Mutating a minibinder against a DUF4440 domain-containing protein

The binder covers a surface of helices, strands and neighboring loops on a DUF4440 domain-containing protein from Micromonosporaceae. This surface mixes aromatic and aliphatic side chains with charged groups and accessible backbone. All structures here are computed, and every verdict on binding comes from a prediction of interface quality rather than a measurement.

Target sequence: MPSSAPAAPATSSAPTPPTPSSGAQAATALDAYRGMWRAYVGASRIPDPQHADLARYTQGDALKVFVDGLTSMQRDGLVGQGDVTLHPKVTTVRPNASPPTVDIKDCVDTSKTRLVKKDGSPYKDTPGGRQSAKASVSRLDDGTWKVTSFALQSAGTC

Starting binder, 65 residues: SSFFLFSFFFYFLRSVINRLGSSVNFEDFKSIGDLKDYLAERTDNKEDAEALKRYAKQYRRLFDD

This is the structural model for those sequences.
Amino acid sequence: MPSSAPAAPATSSAPTPPTPSSGAQAATALDAYRGMWRAYVGASRIPDPQHADLARYTQGDALKVFVDGLTSMQRDGLVGQGDVTLHPKVTTVRPNASPPTVDIKDCVDTSKTRLVKKDGSPYKDTPGGRQSAKASVSRLDDGTWKVTSFALQSAGTC
Amino acid sequence: SSFFLFSFFFYFLRSVINRLGSSVNFEDFKSIGDLKDYLAERTDNKEDAEALKRYAKQYRRLFDD
Repeated sequence: MPSSAPAAPATSSAPTPPTPSSGAQAATALDAYRGMWRAYVGASRIPDPQHADLARYTQGDALKVFVDGLTSMQRDGLVGQGDVTLHPKVTTVRPNASPPTVDIKDCVDTSKTRLVKKDGSPYKDTPGGRQSAKASVSRLDDGTWKVTSFALQSAGTC
Repeated sequence: SSFFLFSFFFYFLRSVINRLGSSVNFEDFKSIGDLKDYLAERTDNKEDAEALKRYAKQYRRLFDD
């Protein structure tokens, strides 16, 4: 007896748009994640809790966290200096989640950053270092991908 | 370890740790909830206390499975 062949549905409809691959979703998520860090580091130099690129790359709880932190810096007369170095990896692509989501882990090197008083008065800063990070990047209803969750551990965690 | 619960986000948590100084023994806390409550009681800015609470919830979502 021959083996059963899988049944294929017949279709005569117009072509459907291509579905993005997991690799494309991972790359787009990494771009949003890196954009988030650029926006946050840039905003911290002022500081500017209303920096337009914050909402470009983050939404929801992640956006709120960055705005809260920048608002606190503004009230305390603090600015950030320096840059971070990122080492992100996509850990999971969940295209069937609601919403579709990509999970990222990272080891962020903040050792070259400083927190200083805007007016130049003395400020005792805690040094940065290598900090473990996790983020979730989700596709929104308008098709854009933004970081919706983000958290960072202390220096020395990676 | 409770040490990991202090490092919530880049500059904000760093500024909180700076204000608290070295007298805080972070290993005395058994959960992020206890740590959040401790920091909220020591933070004299109500908006910062609420920000810490929101961040702790997000941290638990990502790190505390």

The binder initially uses its first and third helices. On the first, Phe10 and Tyr11 meet target Tyr40, and Arg14 pairs with target Asp125. On the third, Leu62 and Phe63 lie across the target strands bearing Lys134 and Ala151. Mutations are always in the binder, and each variant is compared with the parent sequence, the best design up to that point.

Following Phe8Asn, Phe9Pro and Ile32Leu, the complex shows improved predicted binding. Pro9 rests against target Tyr40, whereas Phe9 lay on Val65, and proline is usually tolerated this near the start of a helix. Asn8 grazes target Leu152 as its predecessor did, and position 32 stays free of lasting contacts. Binder Tyr11 adds a hydrogen bond to the target's Gln81 backbone. No mutation can be credited alone, and all three enter the parent sequence.

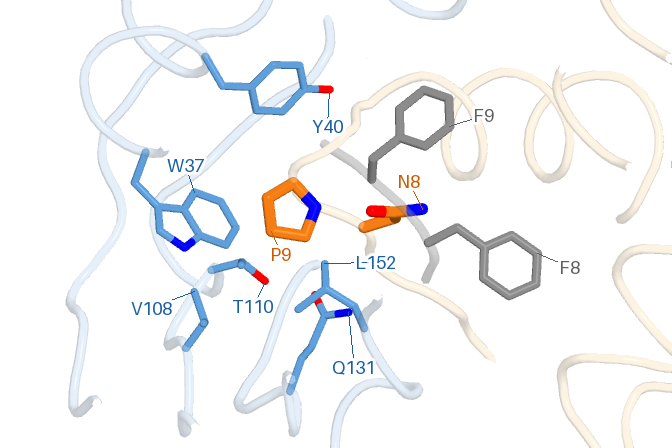
Phe9Pro and Phe8Asn near target Trp37, Tyr40 and Leu152, with the old binder overlaid on the new pose, old side chains gray, new ones orange and target residues blue. Here and below, any dashes link polar atoms that lie close in one sampled model; some don't hold up in repeat predictions, and the text doesn't count them.

The predicted change in binding for Leu32Val, Arg54Glu and Leu62Gln is a large decrease, with no reliable placement of the binder. In the parent, Leu32 has no stable partner, Arg54 forms a salt bridge with target Asp68, and Leu62 covers target Lys134, Ser149, Phe150 and Ala151. Reversing the charge and making that nonpolar contact polar could each be costly.

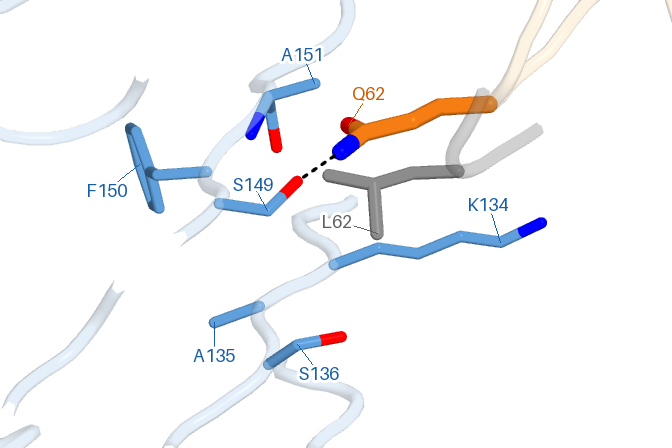
Leu62Gln beside target Lys134, Ser149, Phe150 and Ala151.

Once Phe10Tyr and Phe63Glu are introduced, the design is expected to bind much more weakly, and its pose is uncertain. Phe10, which touches target Tyr40, gains only a hydroxyl. Position 63 exchanges a ring spread over target Ala133, Lys134, Ala151, Leu152 and Gln153 for a carboxylate that is expensive to bury, making it the likelier cause.

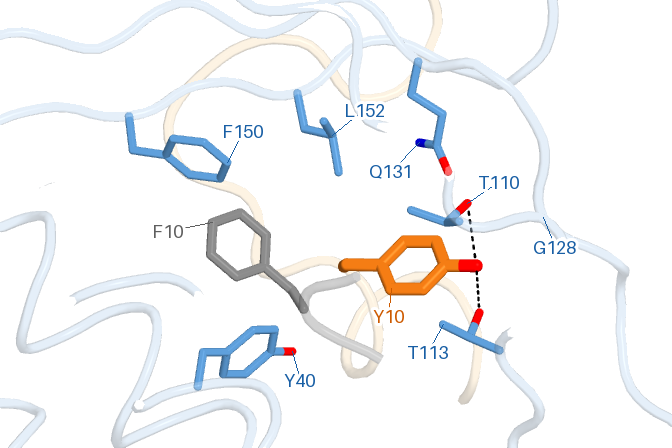
Phe10Tyr among target Tyr40, Thr110, Phe150 and Leu152.

According to the prediction, Asn18Arg with Phe63Lys makes the binder far worse at holding the target. No dependable pose emerges. The parent's Asn18 hydrogen-bonds to target Tyr123, Asp125 and Thr126, an arrangement the longer arginine may not reproduce. Lysine again puts a charge in place of the ring at 63.

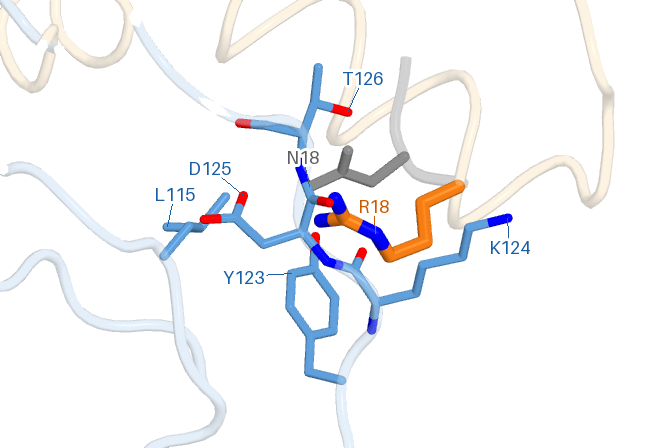
Asn18Arg, overlaid on the earlier pose, near target Tyr123, Asp125 and Thr126.

With Ser7Met, Phe10Leu and Phe63Leu, modelled binding is severely impaired and the binder's position is unresolved. Ser7 only brushes target Gln131 in the parent, whereas both phenylalanines have real packing partners. Leucine is still hydrophobic, so the result suggests that ring size or flatness matters at one or both sites.

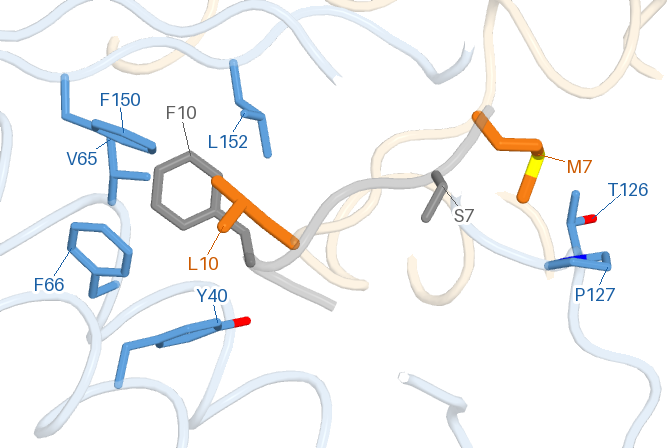
Phe10Leu and Ser7Met with target Tyr40, Val65, Thr126 and Leu152.

For Asn8Leu, Pro9Phe and Phe63His, the computed change is a steep drop in binding, again without a trustworthy pose. The variant gives up proline's contact with target Tyr40 and makes position 8, which skims target Leu152, nonpolar. Histidine keeps a ring at 63, but a smaller and more polar one that may suit the strand surface less well.

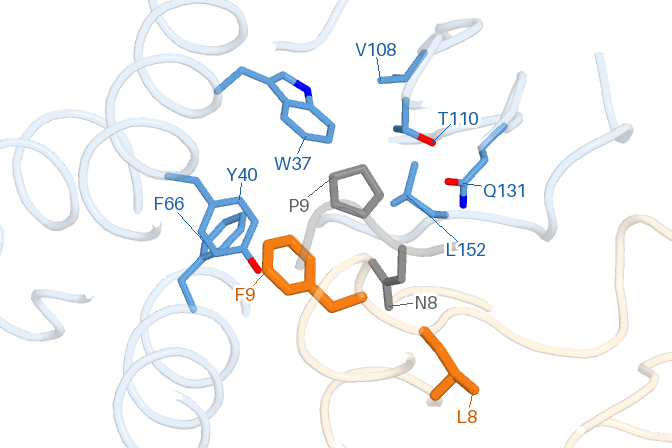
Pro9Phe and Asn8Leu, overlaid on the earlier pose, near target Trp37, Tyr40 and Leu152.

Introducing Asn8Leu, Arg14Trp and Leu62Val gives a much weaker predicted binder that cannot be placed with confidence. Beyond the change at lightly engaged position 8, tryptophan cannot replace Arg14's salt bridge to target Asp125. Valine is shorter than leucine and less favorable in a helix, so it may fall short of the strand around target Phe150.

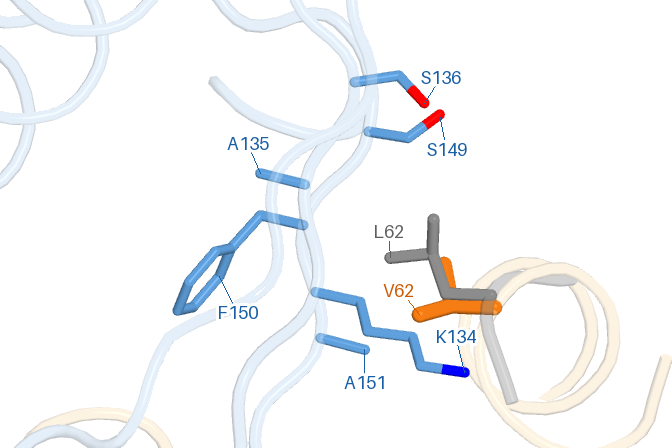
Leu62Val facing target Lys134, Ala135, Phe150 and Ala151.

The model finds that Leu5Glu, Phe10Met and Phe63Gln make the binder worse at holding the target, and leaves the pose in doubt. Leu5 has no consistent contact to lose. Flexible chains replace the rings that meet target Tyr40 and Ala151, which plausibly loosens both patches.

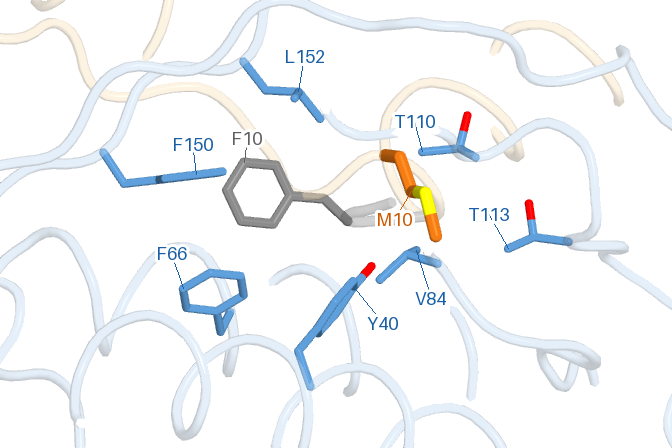
Phe10Met among target Tyr40, Phe66, Phe150 and Leu152.

After Phe4Asn and Lys57Arg, predicted binding improves and the pose shifts. Phe4, in the binder's N-terminal loop, had no lasting partner, but Asn4 hydrogen-bonds to target Thr110 and Thr113, whose hydroxyls suit an amide. Arg57 loses lysine's faint contact with target Asp61. Binder Asn8 now meets target Tyr40 as Phe10 and Tyr11 leave it, so the gain may reflect the wider rearrangement. Both mutations are carried forward.

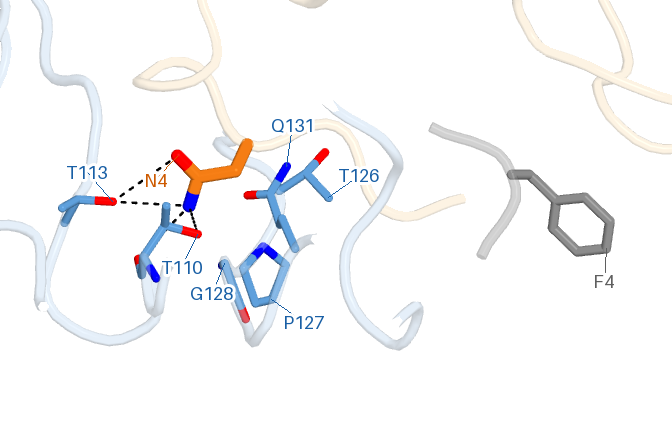
Phe4Asn near target Thr110, Thr113 and Gly128, with the old binder overlaid on the new pose.

The change expected from Phe26Tyr and Asp44Lys is a large decrease in binding. Both sit in binder loops and have no steady contact with the target before or after. The pose moves, and binder Asn4 loses a hydrogen bond to target Thr110, but local contacts do not explain why.

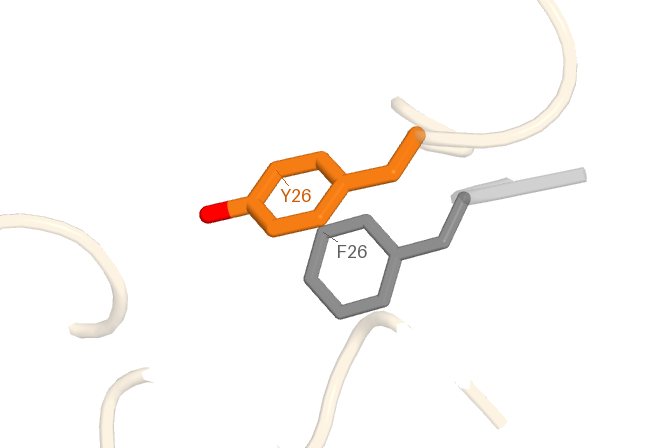
Phe26Tyr, with no target residue close enough to be drawn.

Once Asn4Gln and Pro9Ile are in place, the design is predicted to bind far less tightly. Gln4 merely grazes target Ala155 instead of bonding to the threonines, and Ile9 loses the contact with target Val65 that proline makes in the current parent. The pose shifts too. Amide reach and proline's backbone constraint may both help position this end of the binder.

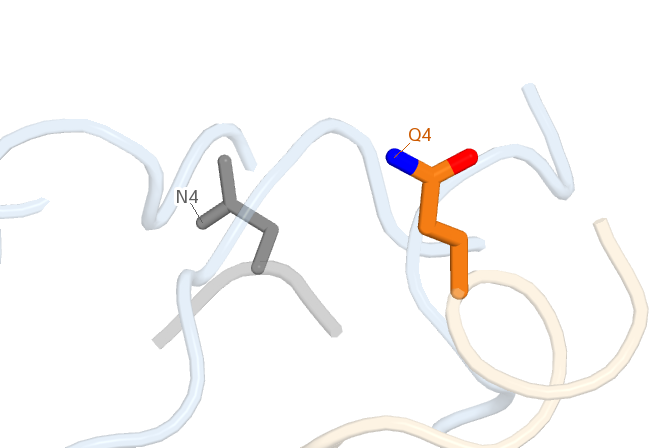
Asn4Gln, with the old binder overlaid on the new pose and no target residue near enough to be drawn.

By the prediction, Ser2Glu and Leu62Ile leave the binder much worse at holding the target. Position 2 stays marginal, near target Thr126 and Ser154. Ile62 retains target Lys134, Phe150 and Ala151 but loses Ala135 and Ser149, while binder Phe63 loses target Ser132. Together with the glutamine and valine variants, this suggests that the site depends on leucine's shape as well as its hydrophobicity.

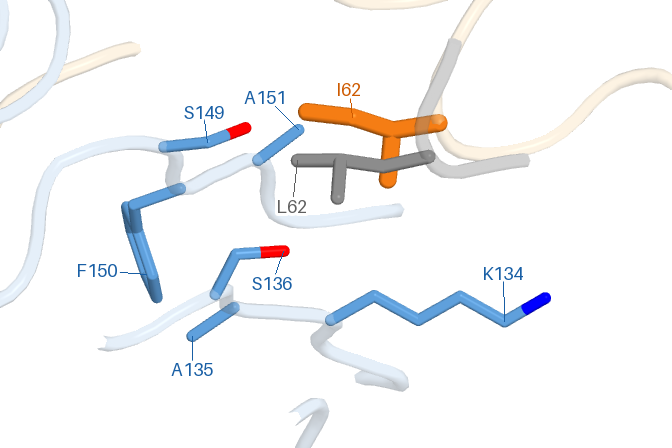
Leu62Ile against target Lys134, Ala135, Ser149, Phe150 and Ala151.

Following Leu5Ala and Arg54Tyr, the complex shows impaired predicted binding. Position 5 remains peripheral. Tyr54 removes a positive charge beside target Lys64 and hydrogen-bonds to target Asp61, which looks favorable locally. However, binder Asn4 and Ser15 lose hydrogen bonds to target Thr110 and Ser72, respectively, and these distant losses may outweigh the gain.

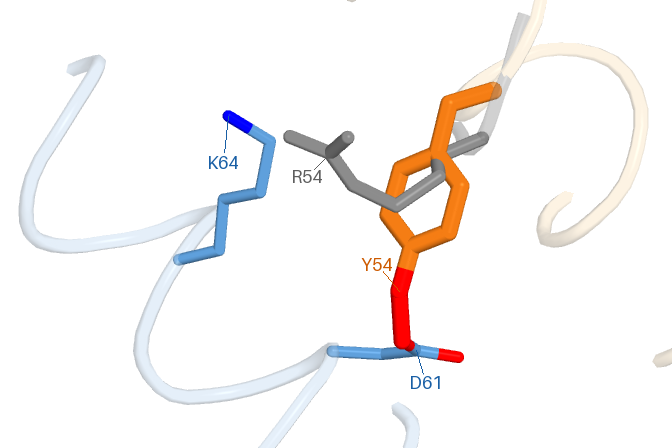
Arg54Tyr beside target Asp61 and Lys64.

For Asn8Tyr and Tyr11Met, the modelled change in binding is a decrease. Tyr8 keeps asparagine's contact with target Tyr40 and reaches Ser44, Leu115 and the backbones of Gln81 and Arg114. Met11 still touches target Met73 and Leu115, but loses Ser72, Leu78 and the hydrogen bond to Asp76. The new ring apparently fails to compensate for the old one, which offered both packing and a hydroxyl.

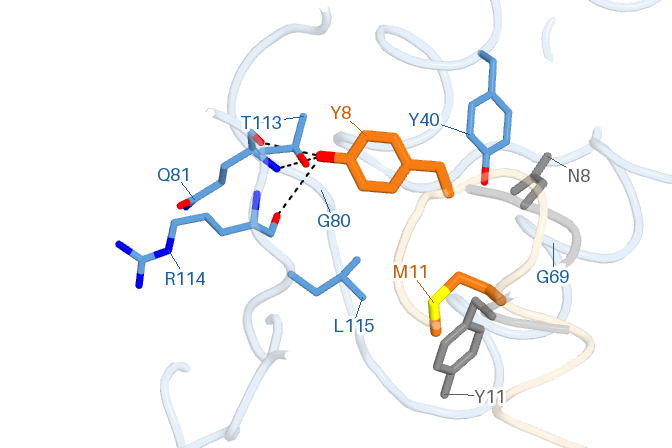
Asn8Tyr and Tyr11Met near target Tyr40, Gly69, Gln81 and Leu115.

With Phe10Leu, Ser15Arg and Gln58Leu introduced, the design becomes a far weaker predicted binder. Phe10, by now lying along target Leu152, Gln153 and Ser154, gives way to a leucine on Val65. Arg15 trades serine's hydrogen bond to target Ser72 for a salt bridge with Asp76, but approaches the like-charged Arg75. Leu58 cannot make glutamine's hydrogen bond to the target's Phe150 backbone, probably a further cost.

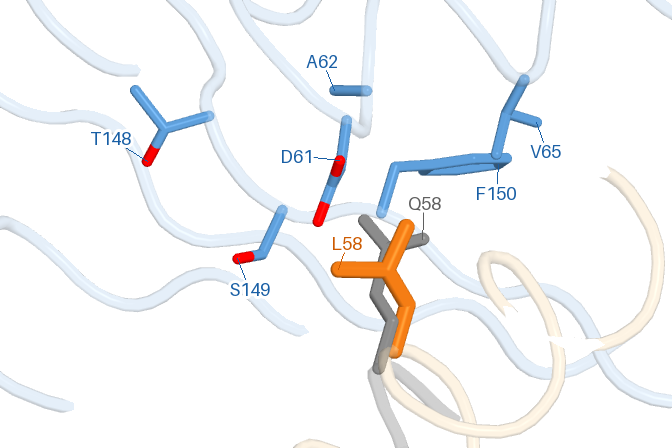
Gln58Leu near target Asp61, Ser149 and Phe150.

According to the prediction, Phe6Gly, Ser7Gly and Ser23Lys make the binder far better at holding the target. Phe6's contacts with target Tyr40, Ser44, Gly80 and Thr113 disappear, as does Ser7's hydrogen bond to target Gln131. The glycines only skim the target around Thr126 to Gly128, and position 23 remains unengaged.

Glycine's flexibility may let neighboring residues settle: binder Pro9 gains target Trp37, and Asn4 forms a backbone-to-backbone hydrogen bond with target Ala155. Asn4 also loses a bond to target Thr110, so that bond is evidently dispensable. All three mutations join the parent sequence.

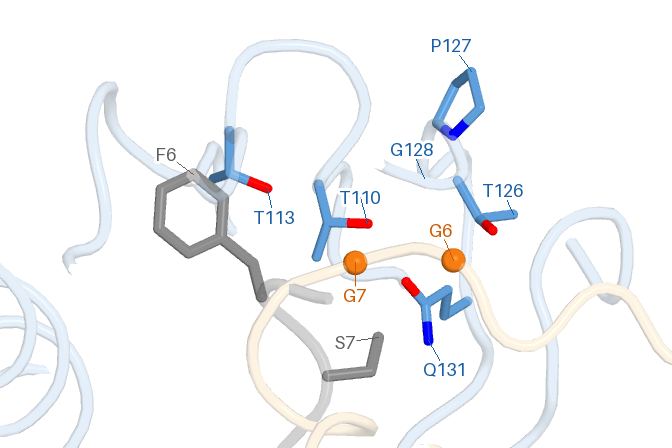
Phe6Gly and Ser7Gly near target Thr126, Pro127, Gly128 and Gln131, with the old binder overlaid on the new pose.

Following Phe10Leu, Ser15Arg and Tyr55Arg, computed binding is greatly impaired. Leu10 hardly reaches target Gln131 and Leu152 to Ser154, where the ring sat firmly. Arg15 bonds to target Ser72, which serine only brushed, but again approaches Arg75. Arg55 holds target Val65 yet loses tyrosine's packing and hydrogen bonds at Lys64 and Asp68. Lost aromatic contact and charge repulsion may both contribute.

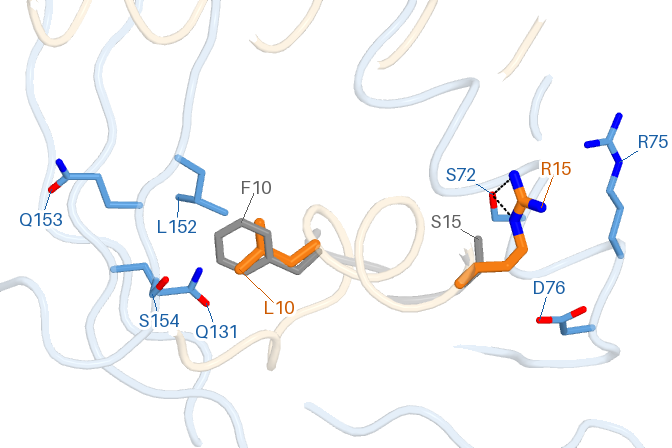
Phe10Leu and Ser15Arg with target Ser72, Arg75, Leu152 and Gln153.

The predicted effect of Phe10Leu, Gln58Leu and Tyr59Val is a large decrease in binding, accompanied by a shifted pose. Leu10 moves to target Tyr40, Val65 and Phe66, and Leu58 again lacks the bond to target Phe150. Val59 scarcely touches target Ala151, whereas tyrosine covered it and hydrogen-bonded to Gln153. Together these losses probably loosen the hold on that strand.

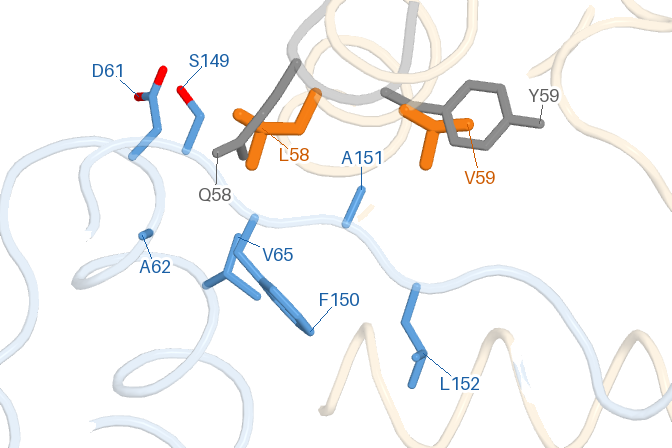
Gln58Leu and Tyr59Val near target Asp61, Phe150 and Ala151.

The best design overall carries Phe4Asn, Phe6Gly, Ser7Gly, Phe8Asn, Phe9Pro, Ser23Lys, Ile32Leu and Lys57Arg. It is predicted to bind far better than the starting binder, with a confidently modelled interface.

Final sequence: SSFNLGGNPFYFLRSVINRLGSKVNFEDFKSLGDLKDYLAERTDNKEDAEALKRYARQYRRLFDD

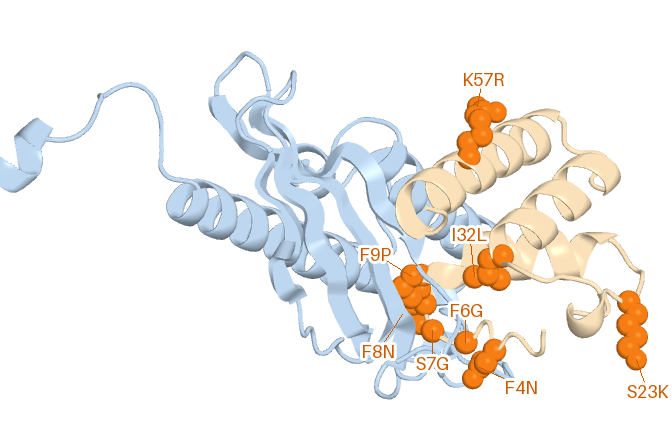
The final complex, with the target pale blue, the binder pale orange and side chains that differ from the start as orange spheres.

The predictions favor a binder that covers the target's strands with leucine at 62 and phenylalanine at 63, supported by Phe10 along target Leu152 to Ser154. They also favor side chains that both pack and hydrogen-bond: binder Tyr11 at target Asp76, Tyr55 at Asp68, Gln58 at the Phe150 backbone and Tyr59 at Gln153. Binder Arg14, Arg19 and Arg61 complement target Asp125, Asp76 and Asp61. Near the N-terminus, the preferred combination is asparagine at 4 and 8, glycine at 6 and 7, and proline at 9 against target Trp37 and Tyr40.

The predictions argue against replacing the rings at binder positions 10 and 63, using polar or beta-branched residues at 62, and placing arginine at 15 beside target Arg75. Because mutations always come in groups here, these preferences are inferences, best supported at positions 10, 62 and 63, where several different replacements all accompany weaker predicted binding.